# Side-chain swaps in a minibinder against acylphosphatase

The target is acylphosphatase from an uncultured Oscillibacter species.

Target sequence: MYLFQWLKNGGRQPDVRVPKGPPTPPGRRRYRFYGHVQFVGFRYEAKITVRQLGLTGWAQNQDDGTVIVEIEGETARIDKFLRVMRAVPRFEITEIWTEDLPLSGTETSFEVIG

Starting binder sequence: MPPLKIEVRISRPDGRTFYIDVSDGRGQRRELRIRRPTASWLLTRLAVRRARRFAARVVARLRAADRAARQ

Structure prediction before any mutation:
């Protein structure tokens, strides 16, 4: 039974663990990712990671070949999201622009737009 | 508004990838990642030059934005 599930998923993906320690304040961040980030499963991986971390927001491809991700939630989990995405070799991330934003409080899920 | 505090950090944690981080102390941050497959001295020299140019451009942009916000 374990072997079939492992094979169906193309090999084992590591679980994204929620960071340990005291809760951190909520925050909102916009990331713009440069590199080989479109049409390689980037937004799907972001959705899986955000769901495992309990964050909300959205991801959207841009006409310039970048991907914008806005996420909101516990700051330590947002930091973990970035560490997870930076570790995925196939994306070949070359630049990351980060901006702290005010909390929105308007999303209940994470949406892939466009 | 927090004061502008530009920090630039350049690191090579694995010997093959340069990380250039520029921050403004106000929640804006730009990271450049230069990955090199080989230890060629020419490719290393080009990577260092690209890193310095990136940092200079980001710093100039951040300072220009700060001047505009103060007018």
């Amino acid at each position: 039974m374990y072997l079939f599930q492992w094979l169906k998923n193309g090999g084992r993906q590591p679980d994204v663990r929620v960071p340990k320690g005291p809760p951190t304040p909520p925050g909102r961040r916009r990331y713009r990712f440069y590199g080989h980030v479109q049409f390689v499963g980037f937004r799907y991986e972001a959705k899986i990671t955000v769901r495992q971390l309990g964050l909300t927001g959205w991801a959207q491809n841009q006409d310039d070949g970048t991907v914008i991700v806005e996420i909101e939630g516990e700051t330590a989990r947002i930091d973990k999201f970035l560490r997870v995405m930076r570790a995925v070799p196939r994306f070949e991330i070359t630049e990351i622009w980060t901006e702290d934003l005010p909390l929105s409080g308007t999303e209940t899920s994470f949406e892939v737009i466009g | 508004m927090p004061p502008l505090k530009i920090e630039v950090r350049i690191s090579r944690p694995d010997g093959r990838t340069f990380y250039i981080d520029v921050s403004d102390g106000r929640g804006q941050r730009r990271e450049l990642r230069i990955r090199r497959p080989t230890a060629s001295w020419l490719l290393t020299r080009l990577a260092v030059r690209r890193a310095r140019r990136f940092a200079a451009r980001v710093v100039a942009r951040l300072r220009a934005a700060d001047r505009a916000a103060r007018q």

All structures and binding effects described here are computed, and none is measured.

## The helix and the pairing strand

Round 1 makes the swap F54W in the binder's helix, and the variant ranks better than the starting design. Phe54 rests against target Glu95. Trp54 keeps that contact and adds a hydrogen bond to the same residue. The indole NH offers a donor that phenylalanine lacks, which probably explains the gain, and this variant becomes the working design.

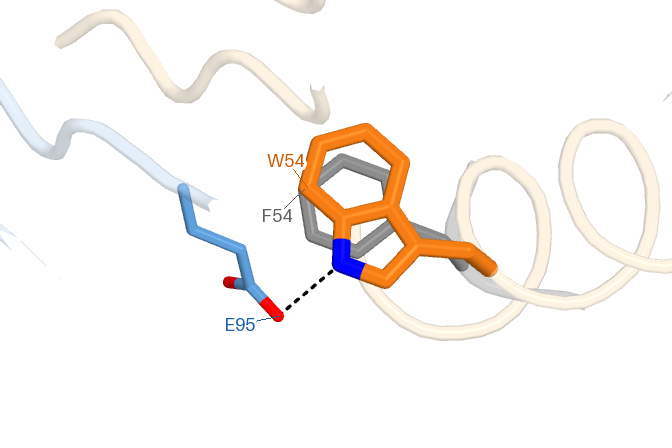
F54W beside target Glu95, with the old side chain in gray, the new one in orange and target residues in blue. Here and below, any dashes link polar atoms that lie close in one sampled model; some don't hold up in repeat predictions, and the text doesn't count them.

In round 2, R33I ranks far better and is kept. The position lies in the binder's third strand, which pairs with a target strand. Arg33 hydrogen-bonds to the backbone of target Arg86 and lies against target Thr94. Ile33 gives up the Arg86 bond but packs against both Ile93 and Thr94 of the target, preserving the main-chain pairing with Thr94. A β-branched hydrophobic residue plausibly suits both the strand and this patch.

Elsewhere, binder Arg35 gains a hydrogen bond to the backbone of target Ile93, and binder Arg29 is no longer near the like-charged Arg29 of the target. Both changes may help, although binder Arg29 and Glu31 stop packing against target Thr98 and Ile96, respectively.

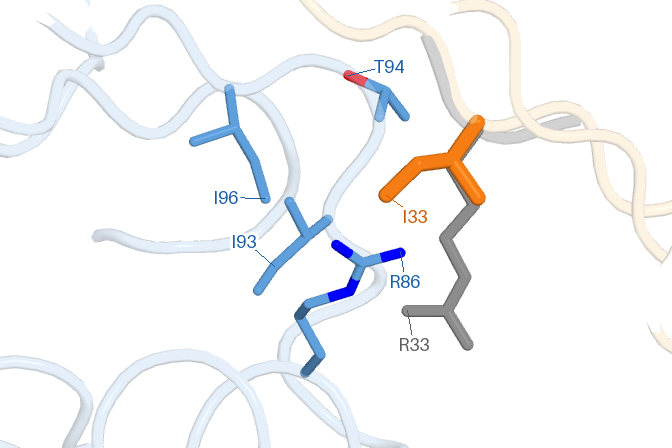
R33I among target Arg86, Ile93, Thr94 and Ile96.

## Around target Arg86 and Ile93

Round 3 combines Y19E and I20A in the binder's second strand, and the pair ranks better. Tyr19 leans on target Arg86, whereas Glu19 forms a salt bridge with it. Position 20 has no lasting target contact before or after. The charge pairing is the likelier cause, but the swaps are not tested separately, and both enter the working design.

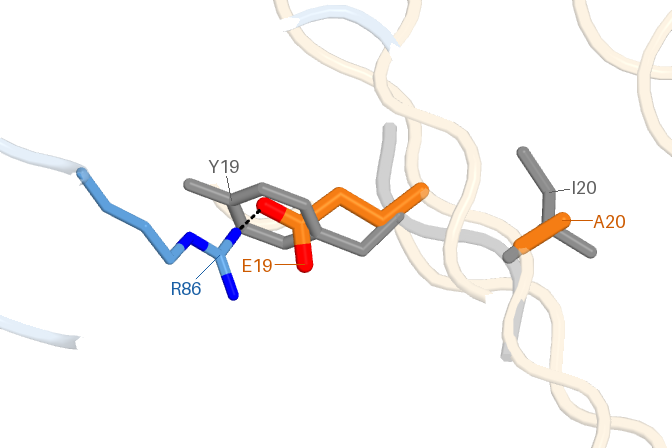
Y19E and I20A, shown with target Arg86.

R30M and I33L, made together in round 4, rank worse and are dropped. Met30 lies against target Trp97 as Arg30 does, and Leu33 retains the contacts of Ile33 with target Ile93 and Thr94. The contacts therefore leave the decline unexplained. Leucine's weaker strand preference could matter, as could the lost charge at position 30.

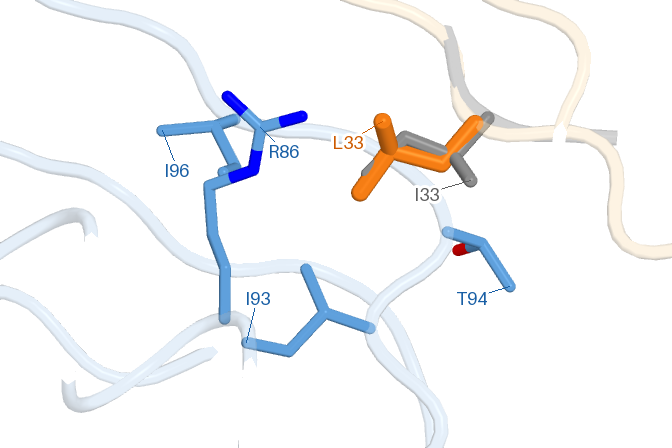
I33L with target Arg86, Ile93, Thr94 and Ile96.

Round 5 pairs V8I in the binder's first strand with E31R in its third, and the result ranks worse. Neither residue at position 8 engages the target steadily. Glu31 makes a salt bridge with target Arg86 and pairs its backbone with target Ile96. Arg31 instead bonds to and packs against target Thr98, with the binder in a different pose. Repulsion from Arg86 is a reasonable suspect, though this round cannot separate the swaps. Neither is kept.

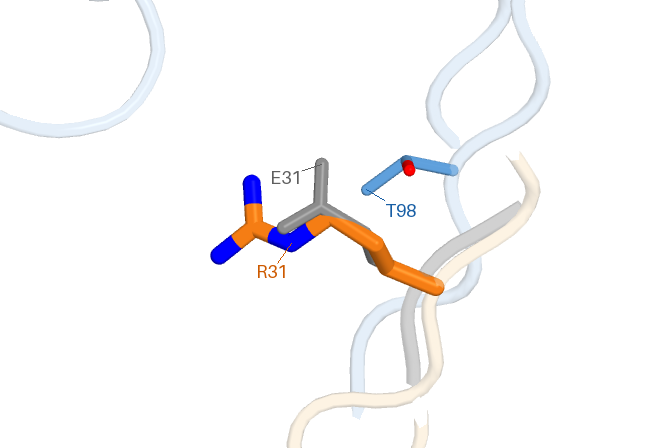
E31R near target Thr98, with the old binder overlaid on the new pose.

With I33V in round 6, the design ranks worse, so Ile33 stays. Valine preserves the backbone bond and packing with target Thr94 but loses contact with target Ile93. It is β-branched like isoleucine and one carbon smaller, which suggests that branching is not enough without the reach to cover the patch.

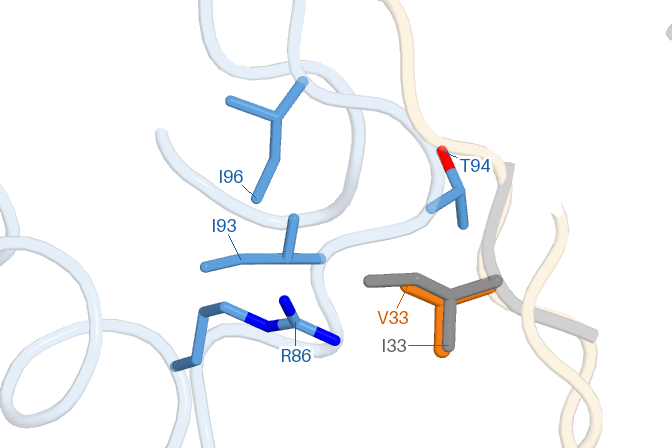
I33V alongside target Arg86, Ile93, Thr94 and Ile96.

## The binder's second and third strands

Round 7 introduces F18V in the second strand, which ranks better and joins the working design. Neither Phe18 nor Val18 holds a steady contact with the target, so the interface offers no direct explanation. Valine's preference for strands may support the binder's own sheet next to Glu19.

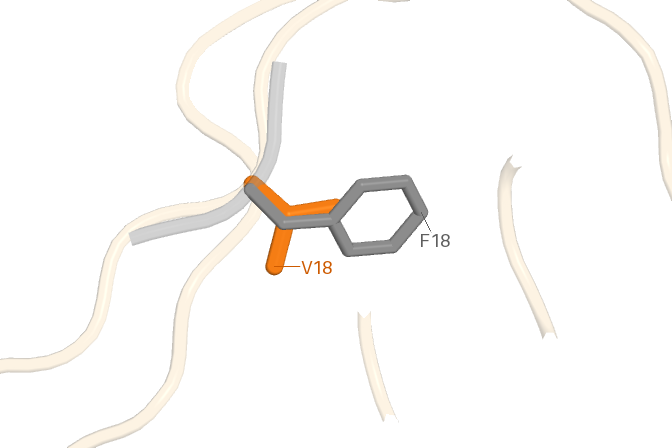
F18V on the binder, with no target residue near enough to be drawn.

E31Q, in round 8, leaves the ranking about the same and is not adopted. Gln31 keeps the main-chain bond to target Ile96 but loses the salt bridge with target Arg86. A negative charge here appears dispensable, perhaps because binder Glu19 already pairs with that arginine.

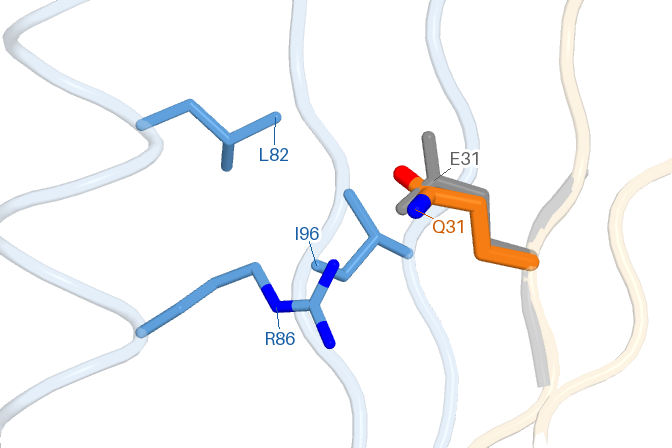
E31Q with target Leu82, Arg86 and Ile96.

In round 9, the I33Q variant ranks worse and is set aside. Gln33 still pairs with the backbone of target Thr94, but the side-chain packing that Ile33 makes with target Ile93 and Thr94 disappears. A flexible polar amide seems a poor substitute for a hydrophobic group on this surface.

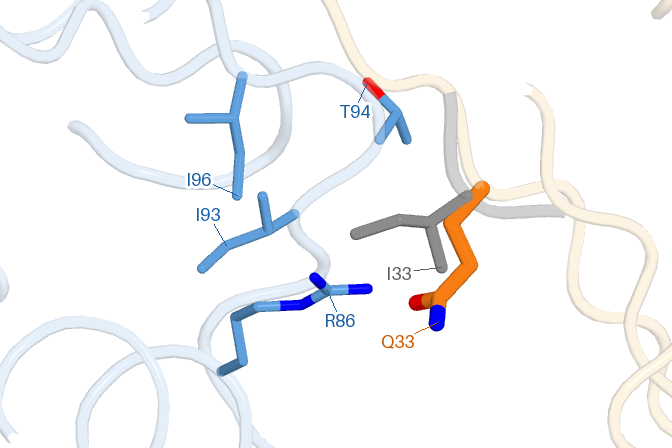
I33Q among target Arg86, Ile93, Thr94 and Ile96.

Round 10 tests R30K, which ranks about level with the working design. Lys30 lies against target Trp97 just as Arg30 does. Both offer a long aliphatic stem and a positive tip, features that generally suit an aromatic ring and may make them interchangeable here. Arg30 is retained.

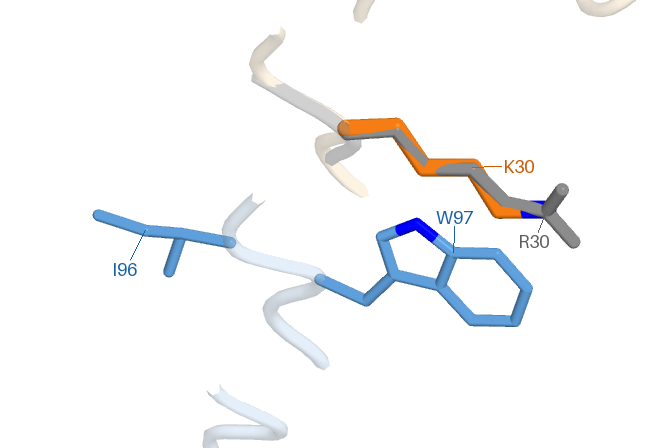
R30K beside target Ile96 and Trp97.

## Along target Thr98 to Asp100

The round 11 swap, R29D in the third strand, ranks far worse and is discarded. Arg29 pairs its backbone with target Thr98, whereas the Asp29 variant cannot be placed on the target reliably, so its contacts are unknown. Aspartate is a poor strand former and also reverses the charge, and either property might disturb the pairing.

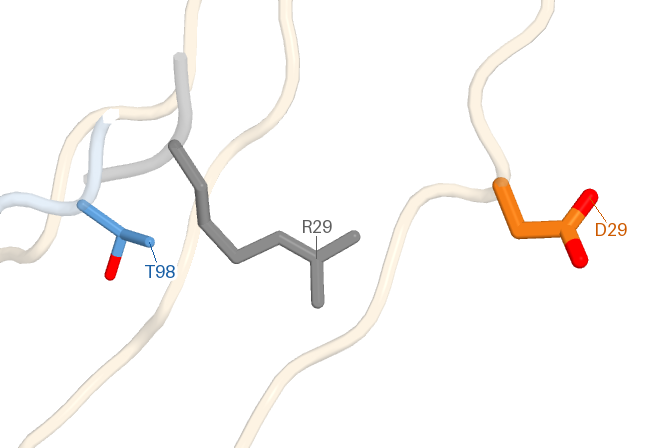
R29D near target Thr98, with the variant overlaid on the earlier design's pose.

Round 12 places G27N in the loop before the third strand, and it ranks worse. Gly27 makes a main-chain hydrogen bond with target Asp100. Asn27 has no persistent target contact, and the binder sits differently. The loop may depend on a backbone shape that glycine adopts most easily, and Gly27 remains.

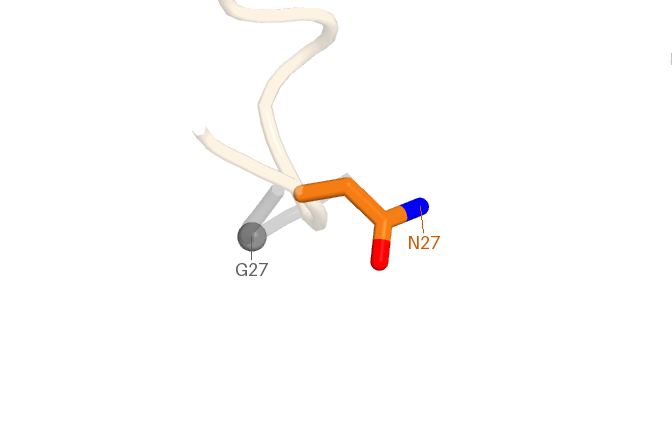
G27N with the old binder overlaid on the new pose and no target residue near enough to be drawn.

On its own in round 13, E31R ranks far worse. Arg31 again trades the contacts of Glu31 with target Arg86 and Ile96 for bonding and packing with target Thr98, and the binder slips along the target strand. Binder Arg29 now pairs with target Asp100 in place of Thr98, and binder Gln28 also settles against Asp100. Binder Gly27 loses its backbone bond, and Glu19 loses its salt bridge.

Since neutral glutamine is tolerated at position 31, the likely problem is a long, positive side chain facing target Arg86. The working design keeps Glu31.

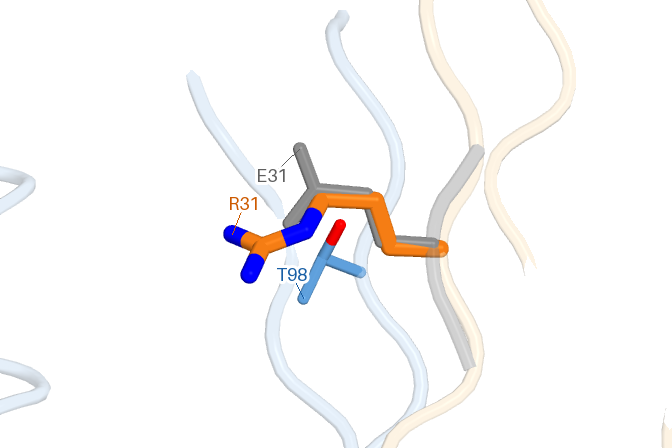
E31R and target Thr98, with the old binder superimposed on the new pose.

Round 14 joins G27Y in the loop with R35V in the third strand, a combination that ranks far worse. Tyr27 lacks the backbone bond of Gly27 to target Asp100. Arg35 packs against target Glu92 and hydrogen-bonds to the backbone of target Ile93, while Val35 holds no steady contact. The pose changes, possibly because both ends of the paired segment are loosened. The loss cannot be assigned to either swap alone, and neither is carried forward.

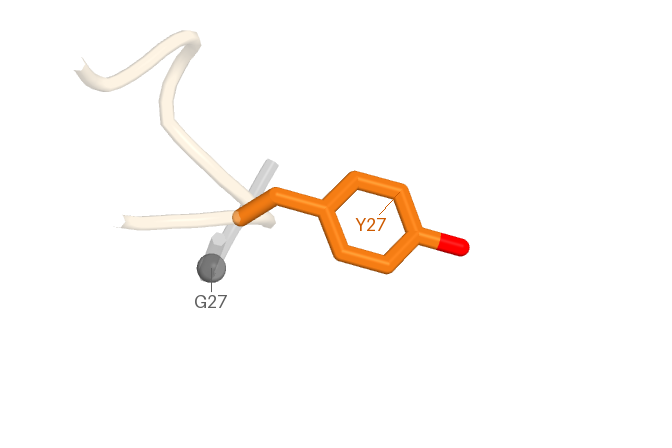
G27Y with the old binder superimposed on the new pose and no target residue close enough to show.

Q28N, in round 15, makes little difference to the ranking, and Gln28 stays. Either amide at this third-strand position only grazes target Thr98 and Glu99, so shortening the side chain probably has little to disrupt.

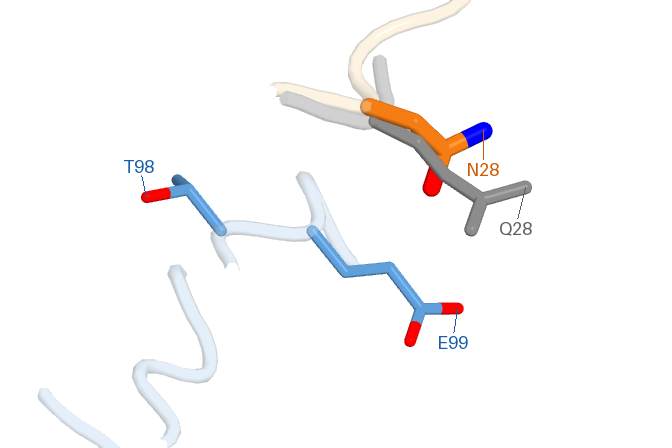
Q28N next to target Thr98 and Glu99.

In round 16, G27M ranks worse and is not kept. Met27 retains the main-chain bond that Gly27 makes with target Asp100, so the contacts do not account for the result. Together with the asparagine variant, it suggests that a side chain here strains the loop even when the bond survives.

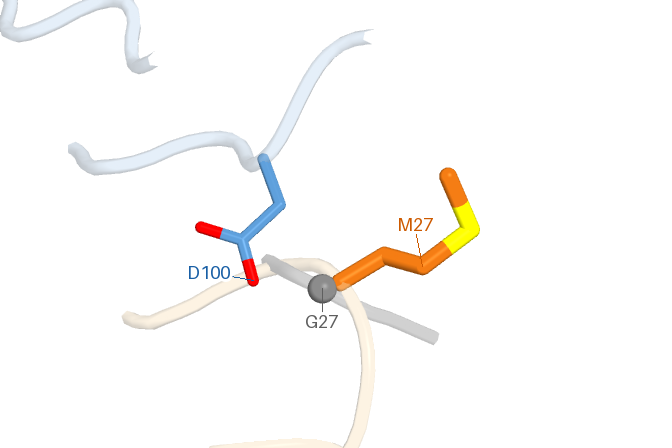
G27M beside target Asp100.

## The whole interface

The best design overall is the working design from round 7, carrying F54W, R33I, Y19E, I20A and F18V. It ranks far better than the starting design, and its interface is predicted with confidence.

Final binder sequence: MPPLKIEVRISRPDGRTVEADVSDGRGQRRELIIRRPTASWLLTRLAVRRARRWAARVVARLRAADRAARQ

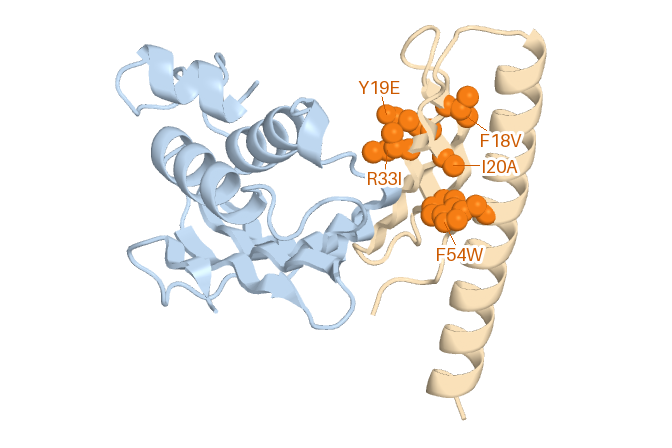
The final complex, with the target in pale blue, the binder in pale orange and side chains that differ from the start as orange spheres.

The predictions favor a binder that pairs edge to edge with the target's strand, with binder positions 27, 29, 31 and 33 bonding through their backbones to target Asp100, Thr98, Ile96 and Thr94, respectively. Isoleucine is the preferred residue among those tried at 33, where it covers target Ile93 and Thr94. Glycine suits 27, arginine suits 29, and either glutamate or glutamine serves at 31.

Around this strand, the favored binder has tryptophan at 54 to pack against and hydrogen-bond with target Glu95, and arginine or lysine at 30 against target Trp97. It also places Glu19 by target Arg86, Leu32 on target Glu95 and Arg35 by target Glu92 and Ile93, although their individual contributions are not isolated. Away from the contacts, valine is preferred to phenylalanine at binder position 18.

The predictions argue against arginine at binder position 31, aspartate at 29, a smaller or polar residue at 33, and replacing the loop's Gly27.